A lone phenylalanine, set on a strand beside a helix bearing alanines and acidic residues, marks a binding site on the exonuclease domain-containing protein from Pseudomonas. The binder is a 118-residue nanobody.

Target sequence: MSKNRIIIDLEATCDDKRQLPVEEMEIIEIGACLVNENFEVLDEFQTLIRPQVHPKLDPFCTQLTHITQEMVDGAPCYDQAIAAFDAWVEKCDVQEWCSWGDYDRKQFERNAALLNREKPLVLSLIHTNIKQLYGQVVGVKRAPGVNKALGYEGLSFEGTLHRGLDDAKNIARLGKVAFGLTQSAWKNRPAIQIKSPSP

Starting nanobody: QVQLVESGGGLVQAGGSLRLSCAASGSTSSDIVMGWYRQAPGKQRDFLAVILSSGRTKYADSVKGRFTISRDNAKNTAYLQMNSLKVEDTAVYYCAAFIYQGGFQDYWGQGTQVTVSS

Folding the sequences together gives this model.
């Protein structure tokens, strides 16, 4: 039984006028990495997904995610993408997956329900909210977003233009602090936070 | 490169059965995920079933209980057993395969016609 974990970050369709119901949002990118118990990356998975119910992206969504209409038009459909992801998850042979917050778990559930599909394999595994764990370890009311947390730890965001996978790998770097493998560099900050944005 | 060839389509009476085969060739591996889709005239391509190299399967609700996907990893071949066929099952049936090895790659067959007569 490996002590490895999968870290996941999702991107989904969205708009800035709250006219797209949350239950109709569709995953358009899965970024994931396999990490060992020291949060060192062992393997990676990334795919875009073509949205089906609302196939035309809102311009706000593209502005926020940097995922263009052309990119999703060339992407695998949901069923192909989830099957490939499930095959990769099986190959990873893990008991646990992690995300920054609860949004990604809920988005998996909502998307499966929207398309009337079986849930992805990861939803049968133990889920760990690294954002919550990080906040507990550093002793703050609300954990910040990934970029702010990296900054407090004296780190800068690492990566290319791959958003979901790069986010997952940067979450891994914060996993070391969240799981007590390294001490937080955020020693001189007040514990009280102005509201943290969610992804 | 993976090439997919479907076979086993044809004309069948409603209530009958048919077994489709999809042979994969080229740069195949046991990690390949295989599946079946169909497209009726004037409609979008519909998902039917997928099977992972582990043997794990997933089905569309519309065919669950009537269709069974299976695979023979030694032959790089997937099968779709279709029972209790209905006229609305009439379509071109496509095999699909995809692999994730540092990037997503998908492959599609040319399709095989299935016609269900009343």
């Amino acid at each position: 039984m490996s002590k490895n974990r999968i870290i996941i970050d999702l991107e989904a369709t969205c708009d800035d006028k709250r006219q797209l119901p949350v239950e109709e949002m569709e995953i358009i990118e899965i970024g994931a990495c396999l990490v060992n118990e020291n949060f060192e990356v062992l393997d990676e998975f990334q795919t875009l997904i073509r949205p089906q119910v609302h196939p035309k992206l809102d311009p706000f969504c593209t502005q926020l995610t940097h995922i263009t209409q052309e990119m999703v038009d060339g992407a695998p459909c949901y069923d192909q993408a989830i099957a490939a992801f499930d095959a990769w998850v099986e190959k990873c042979d893990v008991q646990e997956w992690c995300s920054w917050g609860d949004y990604d778990r809920k988005q998996f559930e909502r998307n499966a329900a929207l398309l009337n599909r079986e849930k992805p394999l990861v939803l049968s595994l133990i889920h760990t909210n690294i954002k919550q764990l990080y906040g507990q370890v550093v002793g703050v009311k609300r954990a910040p977003g990934v970029n702010k947390a990296l900054g407090y730890e004296g780190l800068s965001f690492e990566g290319t233009l791959h958003r979901g996978l790069d986010d997952a790998k940067n979450i891994a770097r914060l996993g070391k602090v969240a799981f007590g493998l390294t001490q937080s560099a955020w020693k001189n900050r007040p514990a009280i936070q102005i509201k943290s944005p969610s992804p | 490169q993976v090439q997919l060839v479907e076979s086993g389509g044809g004309l069948v009476q409603a209530g009958g059965s048919l077994r489709l085969s999809c042979a994969a060739s080229g740069s195949t591996s046991s990690d390949i995920v295989m599946g079946w889709y169909r497209q009726a005239p004037g409609k979008q391509r519909d998902f039917l079933a997928v099977i992972l190299s582990s043997g794990r399967t997933k089905y569309a609700d519309s065919v669950k209980g009537r269709f069974t996907i299976s695979r023979d990893n030694a032959k790089n071949t997937a099968y779709l057993q279709m029972n209790s066929l209905k006229v609305e099952d009439t379509a071109v049936y496509y095999c699909a395969a995809f692999i994730y090895q540092g990037g997503f790659q998908d492959y599609w067959g040319q399709g095989t016609q299935v016609t269900v007569s009343s």

All structures and binding outcomes here come from computation rather than experiment. Numbering runs sequentially along each chain, without an antibody scheme. Each design mutates the reference, the best nanobody so far, usually in its binding loops, CDR1 to CDR3.

## Design 1: Y100M and D106H

Against the starting reference, Y100M with D106H likely loses heavily on binding. In CDR3, Tyr100 packs on target Phe45 and hydrogen-bonds to the backbone of target Gln46, while Asp106 grazes target Gln80. The variant has no reliable pose. Methionine lacks the ring and hydroxyl, a plausible cost, but neither mutation is tested alone.

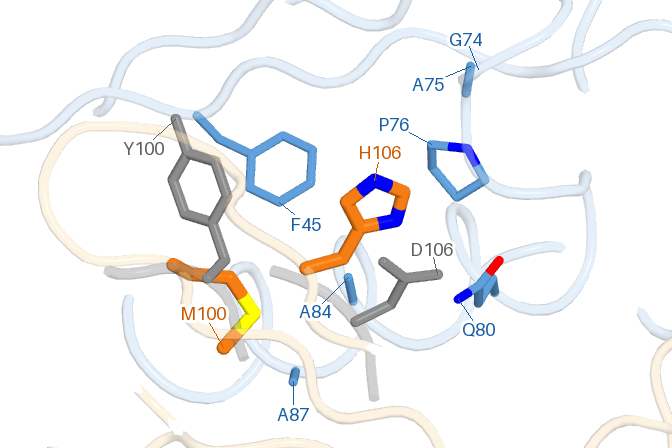
Y100M and D106H near target Phe45 and Gln80, with old side chains gray, new ones orange and target residues blue. These views use one predicted model apiece and draw its polar contacts as dashes; the discussion ignores those that don't recur across predictions.

## Design 2: V33I

Under V33I, predicted affinity rises sharply. Val33 in CDR1 hardly reaches target Ala83 and Ala87, whereas Ile33 packs against Ala83 and Ala84. Alanines leave room on a helix face, and the extra carbon probably fills it. Binder Leu52 also gains contact with Ala83, although binder Phe104 loses Ala84. This design becomes the reference.

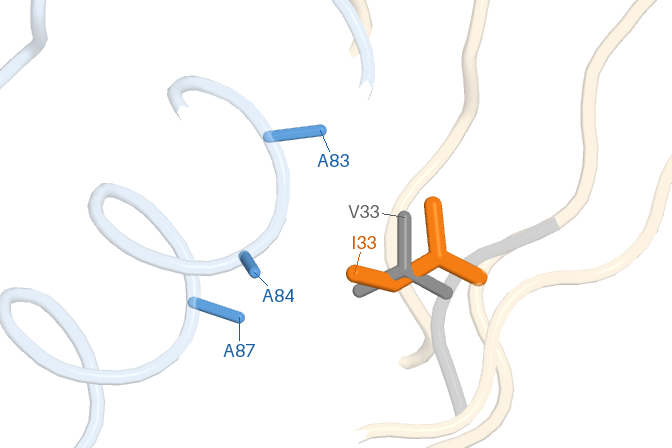
V33I beside target Ala83, Ala84 and Ala87.

## Design 3: S54N and Y59L

With S54N and Y59L, the complex is predicted to form far less readily. In CDR2, Ser54 hydrogen-bonds to target Glu90, and Tyr59 brushes target Glu118. Asparagine can also donate a hydrogen bond but needs more room. With no dependable pose, the cause stays uncertain.

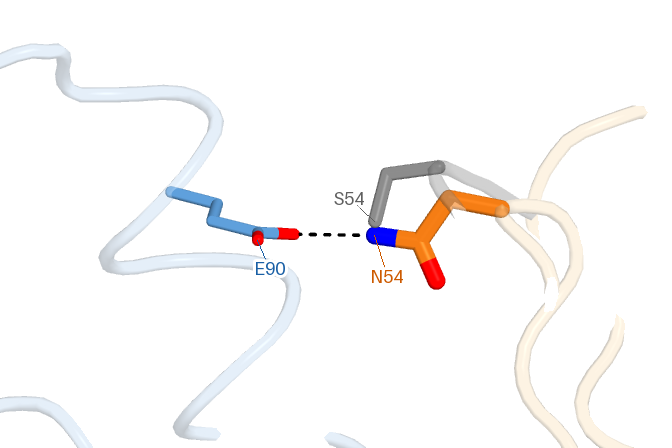
S54N beside target Glu90.

## Design 4: T28I and Y100H

In the variant with T28I and Y100H, modelled recognition of the target is better. Position 28 in CDR1 makes no steady contact before or after. His100 keeps the tyrosine's packing on target Phe45 and Ala84, gives up target Thr47, and hydrogen-bonds to the Gln46 backbone instead. Binder Asp106 loses a hydrogen bond to target Gln80. A compact polar ring may suit this strand, but the contacts do not clearly explain the gain. Both mutations are carried forward.

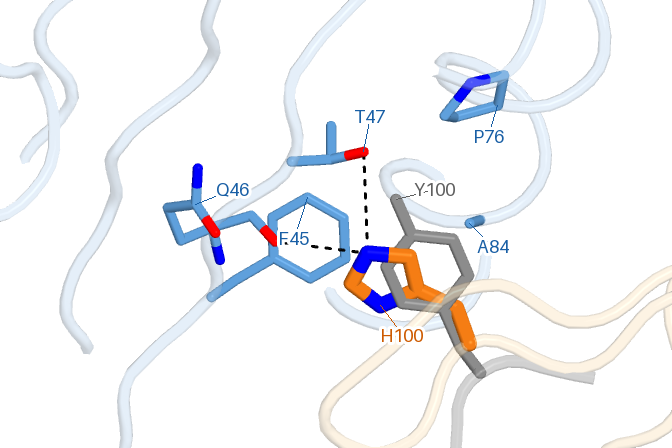
Y100H among target Phe45, Gln46, Thr47 and Ala84.

## Design 5: L52Y and R56N

L52Y with R56N is computed to be strongly unfavorable. In CDR2, Leu52 lies against target Ala83, Asp86 and Ala87, while Arg56 forms a salt bridge with target Glu90 and rests on target Leu121. The variant finds no convincing pose. Tyrosine may crowd the helix, and asparagine is short and uncharged.

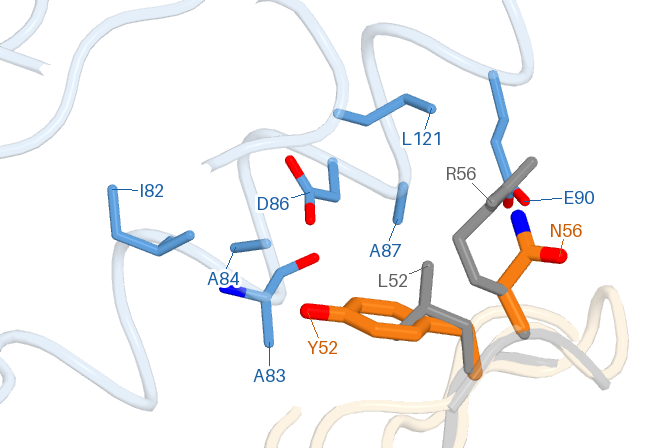
L52Y and R56N, laid onto the reference pose, near target Ala83, Ala87 and Glu90.

## Design 6: F104D

F104D greatly weakens predicted affinity. Phe104 in CDR3 covers target Pro76 and Gln80, and without it the placement is uncertain. Aromatic rings stack well on proline, whereas aspartate offers little nonpolar surface and brings negative charge to an already acidic site.

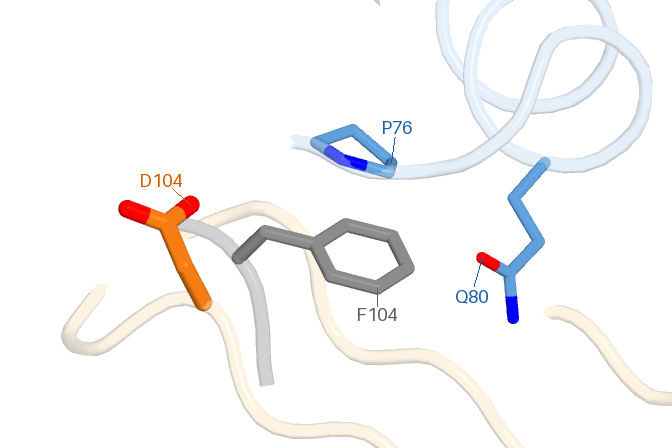
F104D, laid onto the reference pose, beside target Pro76 and Gln80.

## Design 7: H100R

Against the reference, H100R likely loses by a wide margin. His100 contacts target Phe45, Ala84 and the Gln46 backbone, but the arginine variant has no trustworthy pose. Tyrosine and histidine both dock here, which suggests that a ring matters more than hydrogen bonding alone.

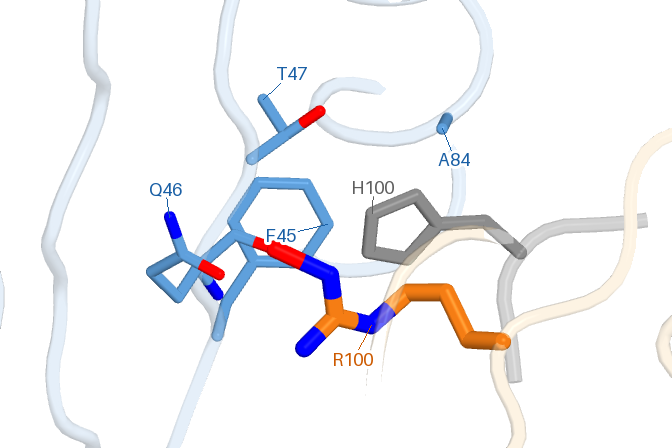
H100R near target Phe45, Gln46 and Ala84.

## Design 8: S54N and Y59R

Under S54N and Y59R, predicted affinity drops steeply, and no clear pose emerges. In the reference, Ser54 hydrogen-bonds to target Glu90, and the Tyr59 backbone to target Glu118. A backbone bond can survive a side-chain change, so suspicion falls on Asn54, shared with design 3, though it is never isolated.

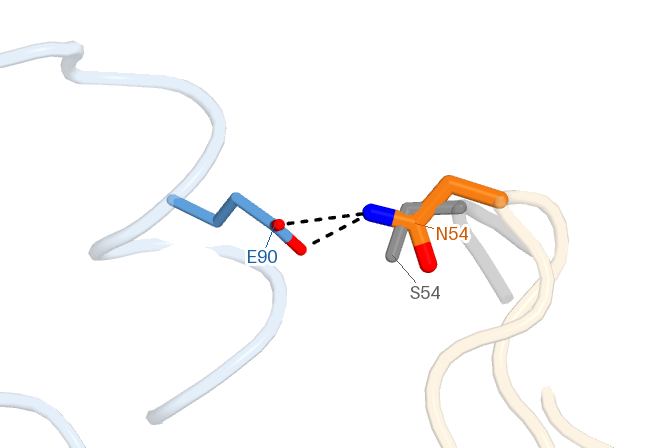
S54N next to target Glu90.

## Design 9: R56K

With R56K, the modelled complex forms far less readily. Arg56 pairs with target Glu90 and packs on both it and target Leu121. Lysine keeps the charge, yet the variant cannot be placed with confidence. Arginine's longer reach and flat guanidinium group, which can donate two hydrogen bonds to one carboxylate, probably matter.

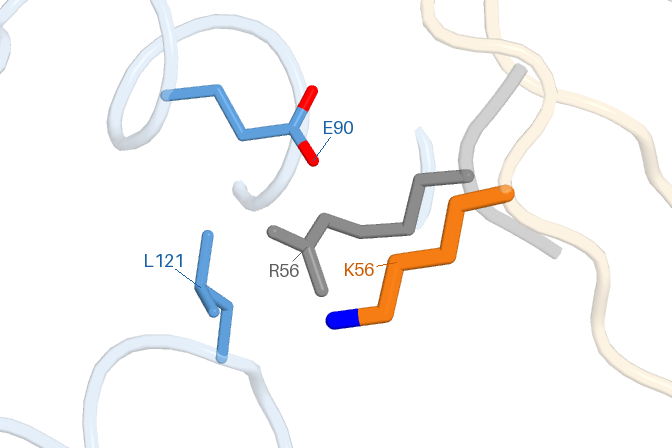
R56K near target Glu90 and Leu121.

## Design 10: S54A

In the S54A variant, predicted recognition is poorer. The nanobody still docks, but Ala54 only skims target Glu90, where serine makes a hydrogen bond. New packing of binder Lys58 on target Asp86 does not compensate. The hydroxyl therefore appears useful, though not essential to the pose.

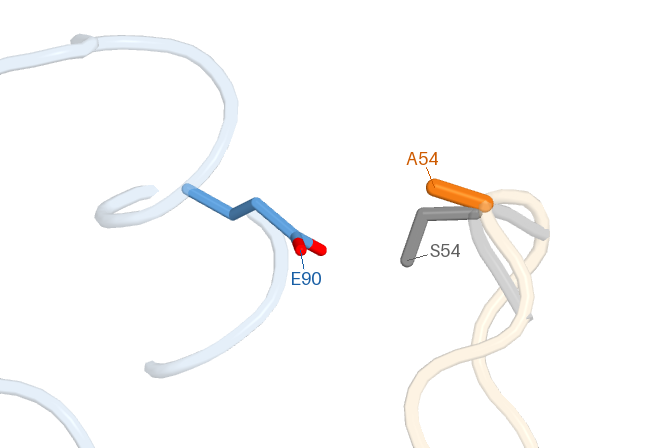
S54A beside target Glu90.

## Design 11: D31G and F98L

D31G with F98L is strongly unfavorable in the model, which yields no firm pose. Asp31 in CDR1 forms a salt bridge with target Lys91, and Phe98 in CDR3 packs on target Gln80 and Ala83. Glycine removes the charge and leucine shrinks the packing surface, so either could be responsible.

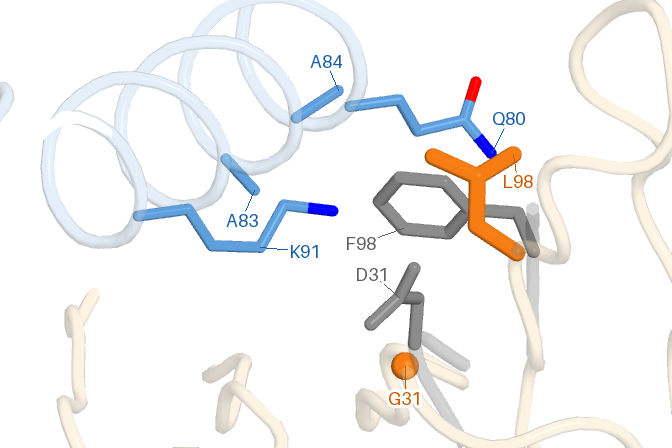
D31G and F98L, laid onto the reference pose, near target Lys91, Gln80 and Ala83.

## Design 12: F98D and F104L

F98D with F104L severely weakens expected affinity. The two phenylalanines share target Gln80, with Phe98 extending to target Ala83 and Phe104 to target Pro76. Removing both rings and adding a charge probably dismantles this patch, although the pose is too uncertain to show it.

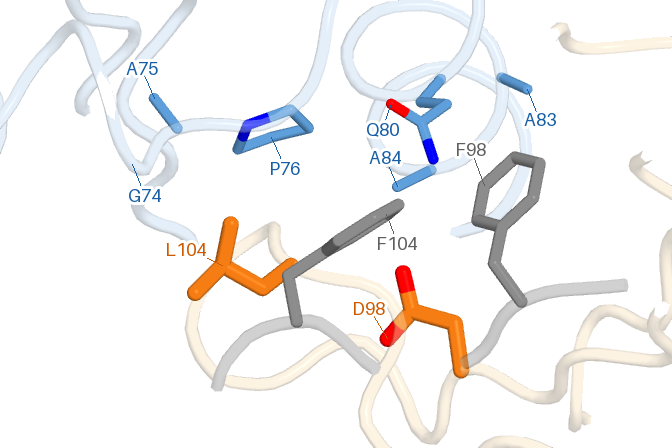
F98D and F104L near target Pro76, Gln80 and Ala83.

## Design 13: L52K and S54R

Against the reference, L52K with S54R likely loses substantially. Leu52's packing on the target helix and Ser54's bond to target Glu90 give way to an unresolved pose. Positive charges might seem suited to target Asp86 and Glu90, but these long side chains may not fit so close to the helix.

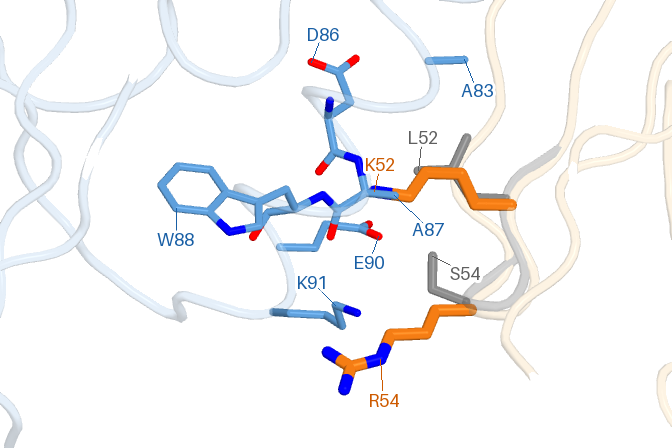
L52K and S54R, laid onto the reference pose, near target Asp86, Ala87 and Glu90.

## Design 14: F98Y

Under F98Y, predicted affinity goes down. Tyr98 retains target Gln80 but loses Ala83, and a regained hydrogen bond from binder Asp106 to Gln80 does not offset the change. The added hydroxyl probably sits poorly by the nonpolar alanine and shifts the ring.

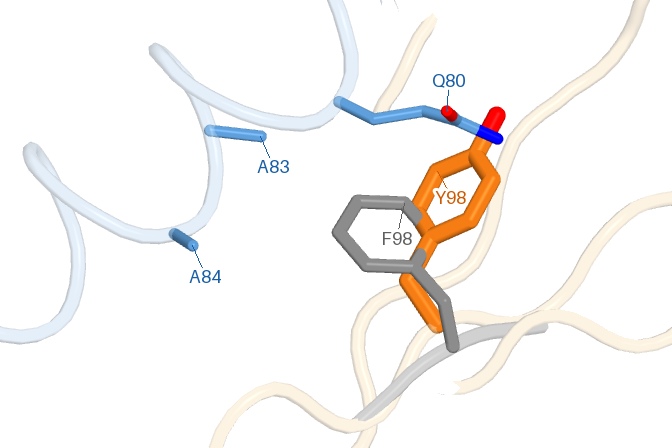
F98Y beside target Gln80, Ala83 and Ala84.

## Design 15: R56F and D106G

With R56F and D106G, the complex is expected to form much less readily, and its arrangement is unclear. Asp106 makes only glancing contact with target Gln80. Phenylalanine could in principle pack on target Leu121 but cannot replace Arg56's salt bridge to target Glu90. That is the likelier cause, since even lysine alone loses the pose.

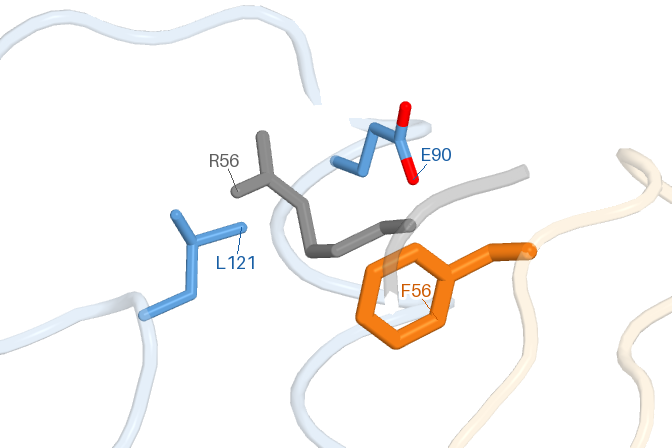
R56F near target Glu90 and Leu121.

## Design 16: S53A and K58R

In the variant with S53A and K58R, predicted recognition is better. Both lie in CDR2, where neither Ser53 nor Ala53 steadily touches the target. Arg58 keeps lysine's salt bridge to target Asp86, adds packing on target Ile82, and moves its hydrogen bond from the backbone of target Lys119 to that of Glu118. The broader side chain may explain the gain, though an indirect effect of Ala53 remains possible. Both mutations enter the reference.

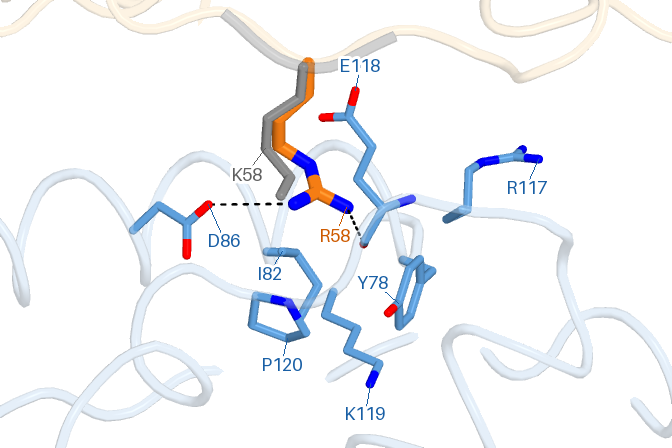
K58R among target Ile82, Asp86, Glu118 and Lys119.

## Design 17: Y59K

Y59K has essentially no effect on predicted binding. Tyr59 just brushes target Glu118, and Lys59 makes no lasting contact despite its complementary charge. Binder Arg58 gains packing on target Ala83 without evident benefit. Position 59 appears peripheral, and the reference stays unchanged.

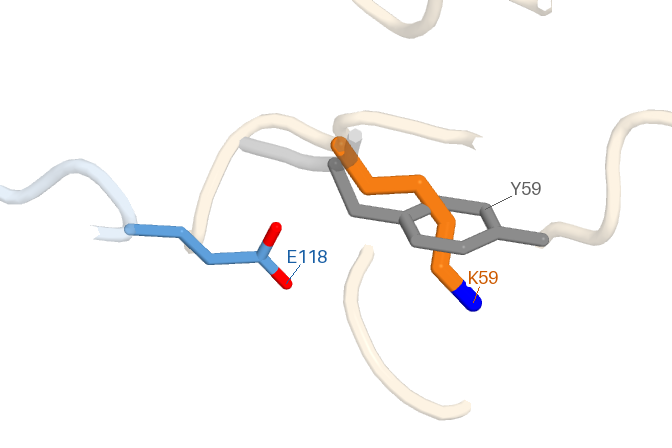
Y59K near target Glu118.

## What the target asks of a binder

Design 16 is the best overall, carrying T28I, V33I, S53A, K58R and Y100H. It has a confidently modelled interface and is predicted to bind far better than the starting nanobody.

Final nanobody: QVQLVESGGGLVQAGGSLRLSCAASGSISSDIIMGWYRQAPGKQRDFLAVILASGRTRYADSVKGRFTISRDNAKNTAYLQMNSLKVEDTAVYYCAAFIHQGGFQDYWGQGTQVTVSS

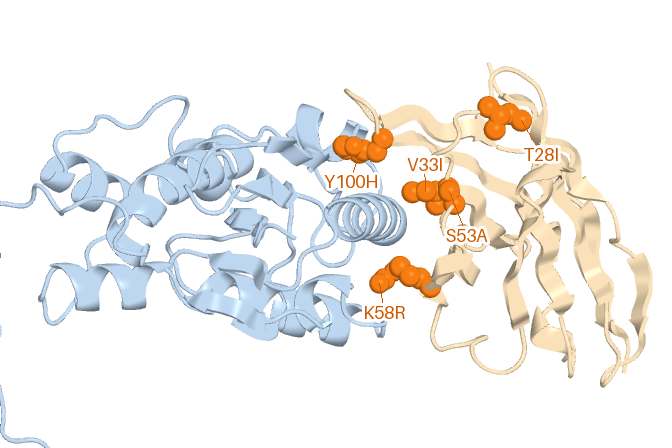
The final complex, with the target pale blue, the binder pale orange and side chains that differ from the start as orange spheres.

The predictions favor nonpolar cover for the target's helical alanines, 83, 84 and 87, supplied by binder Ile33, Leu52 and Phe98. Binder Phe104 extends this patch over target Pro76 and Gln80. Position 100 favors a polar ring, here histidine, which in the final model packs on target Phe45 and hydrogen-bonds to target Thr47.

Around this core, the models favor arginine at binder positions 56 and 58, facing target Glu90 and Asp86, and a small hydroxyl-bearing residue at 54, also facing Glu90. Binder Asp31 and framework Lys64 add salt bridges to target Lys91 and Glu118, though neither is tested alone.

The predictions disfavor charge or an added hydroxyl in the nonpolar patch, loss of the ring at 100 and, less certainly, larger residues at 52 and 54. Even lysine for Arg56 is costly in the model, so a side chain's shape appears to count as well as its charge.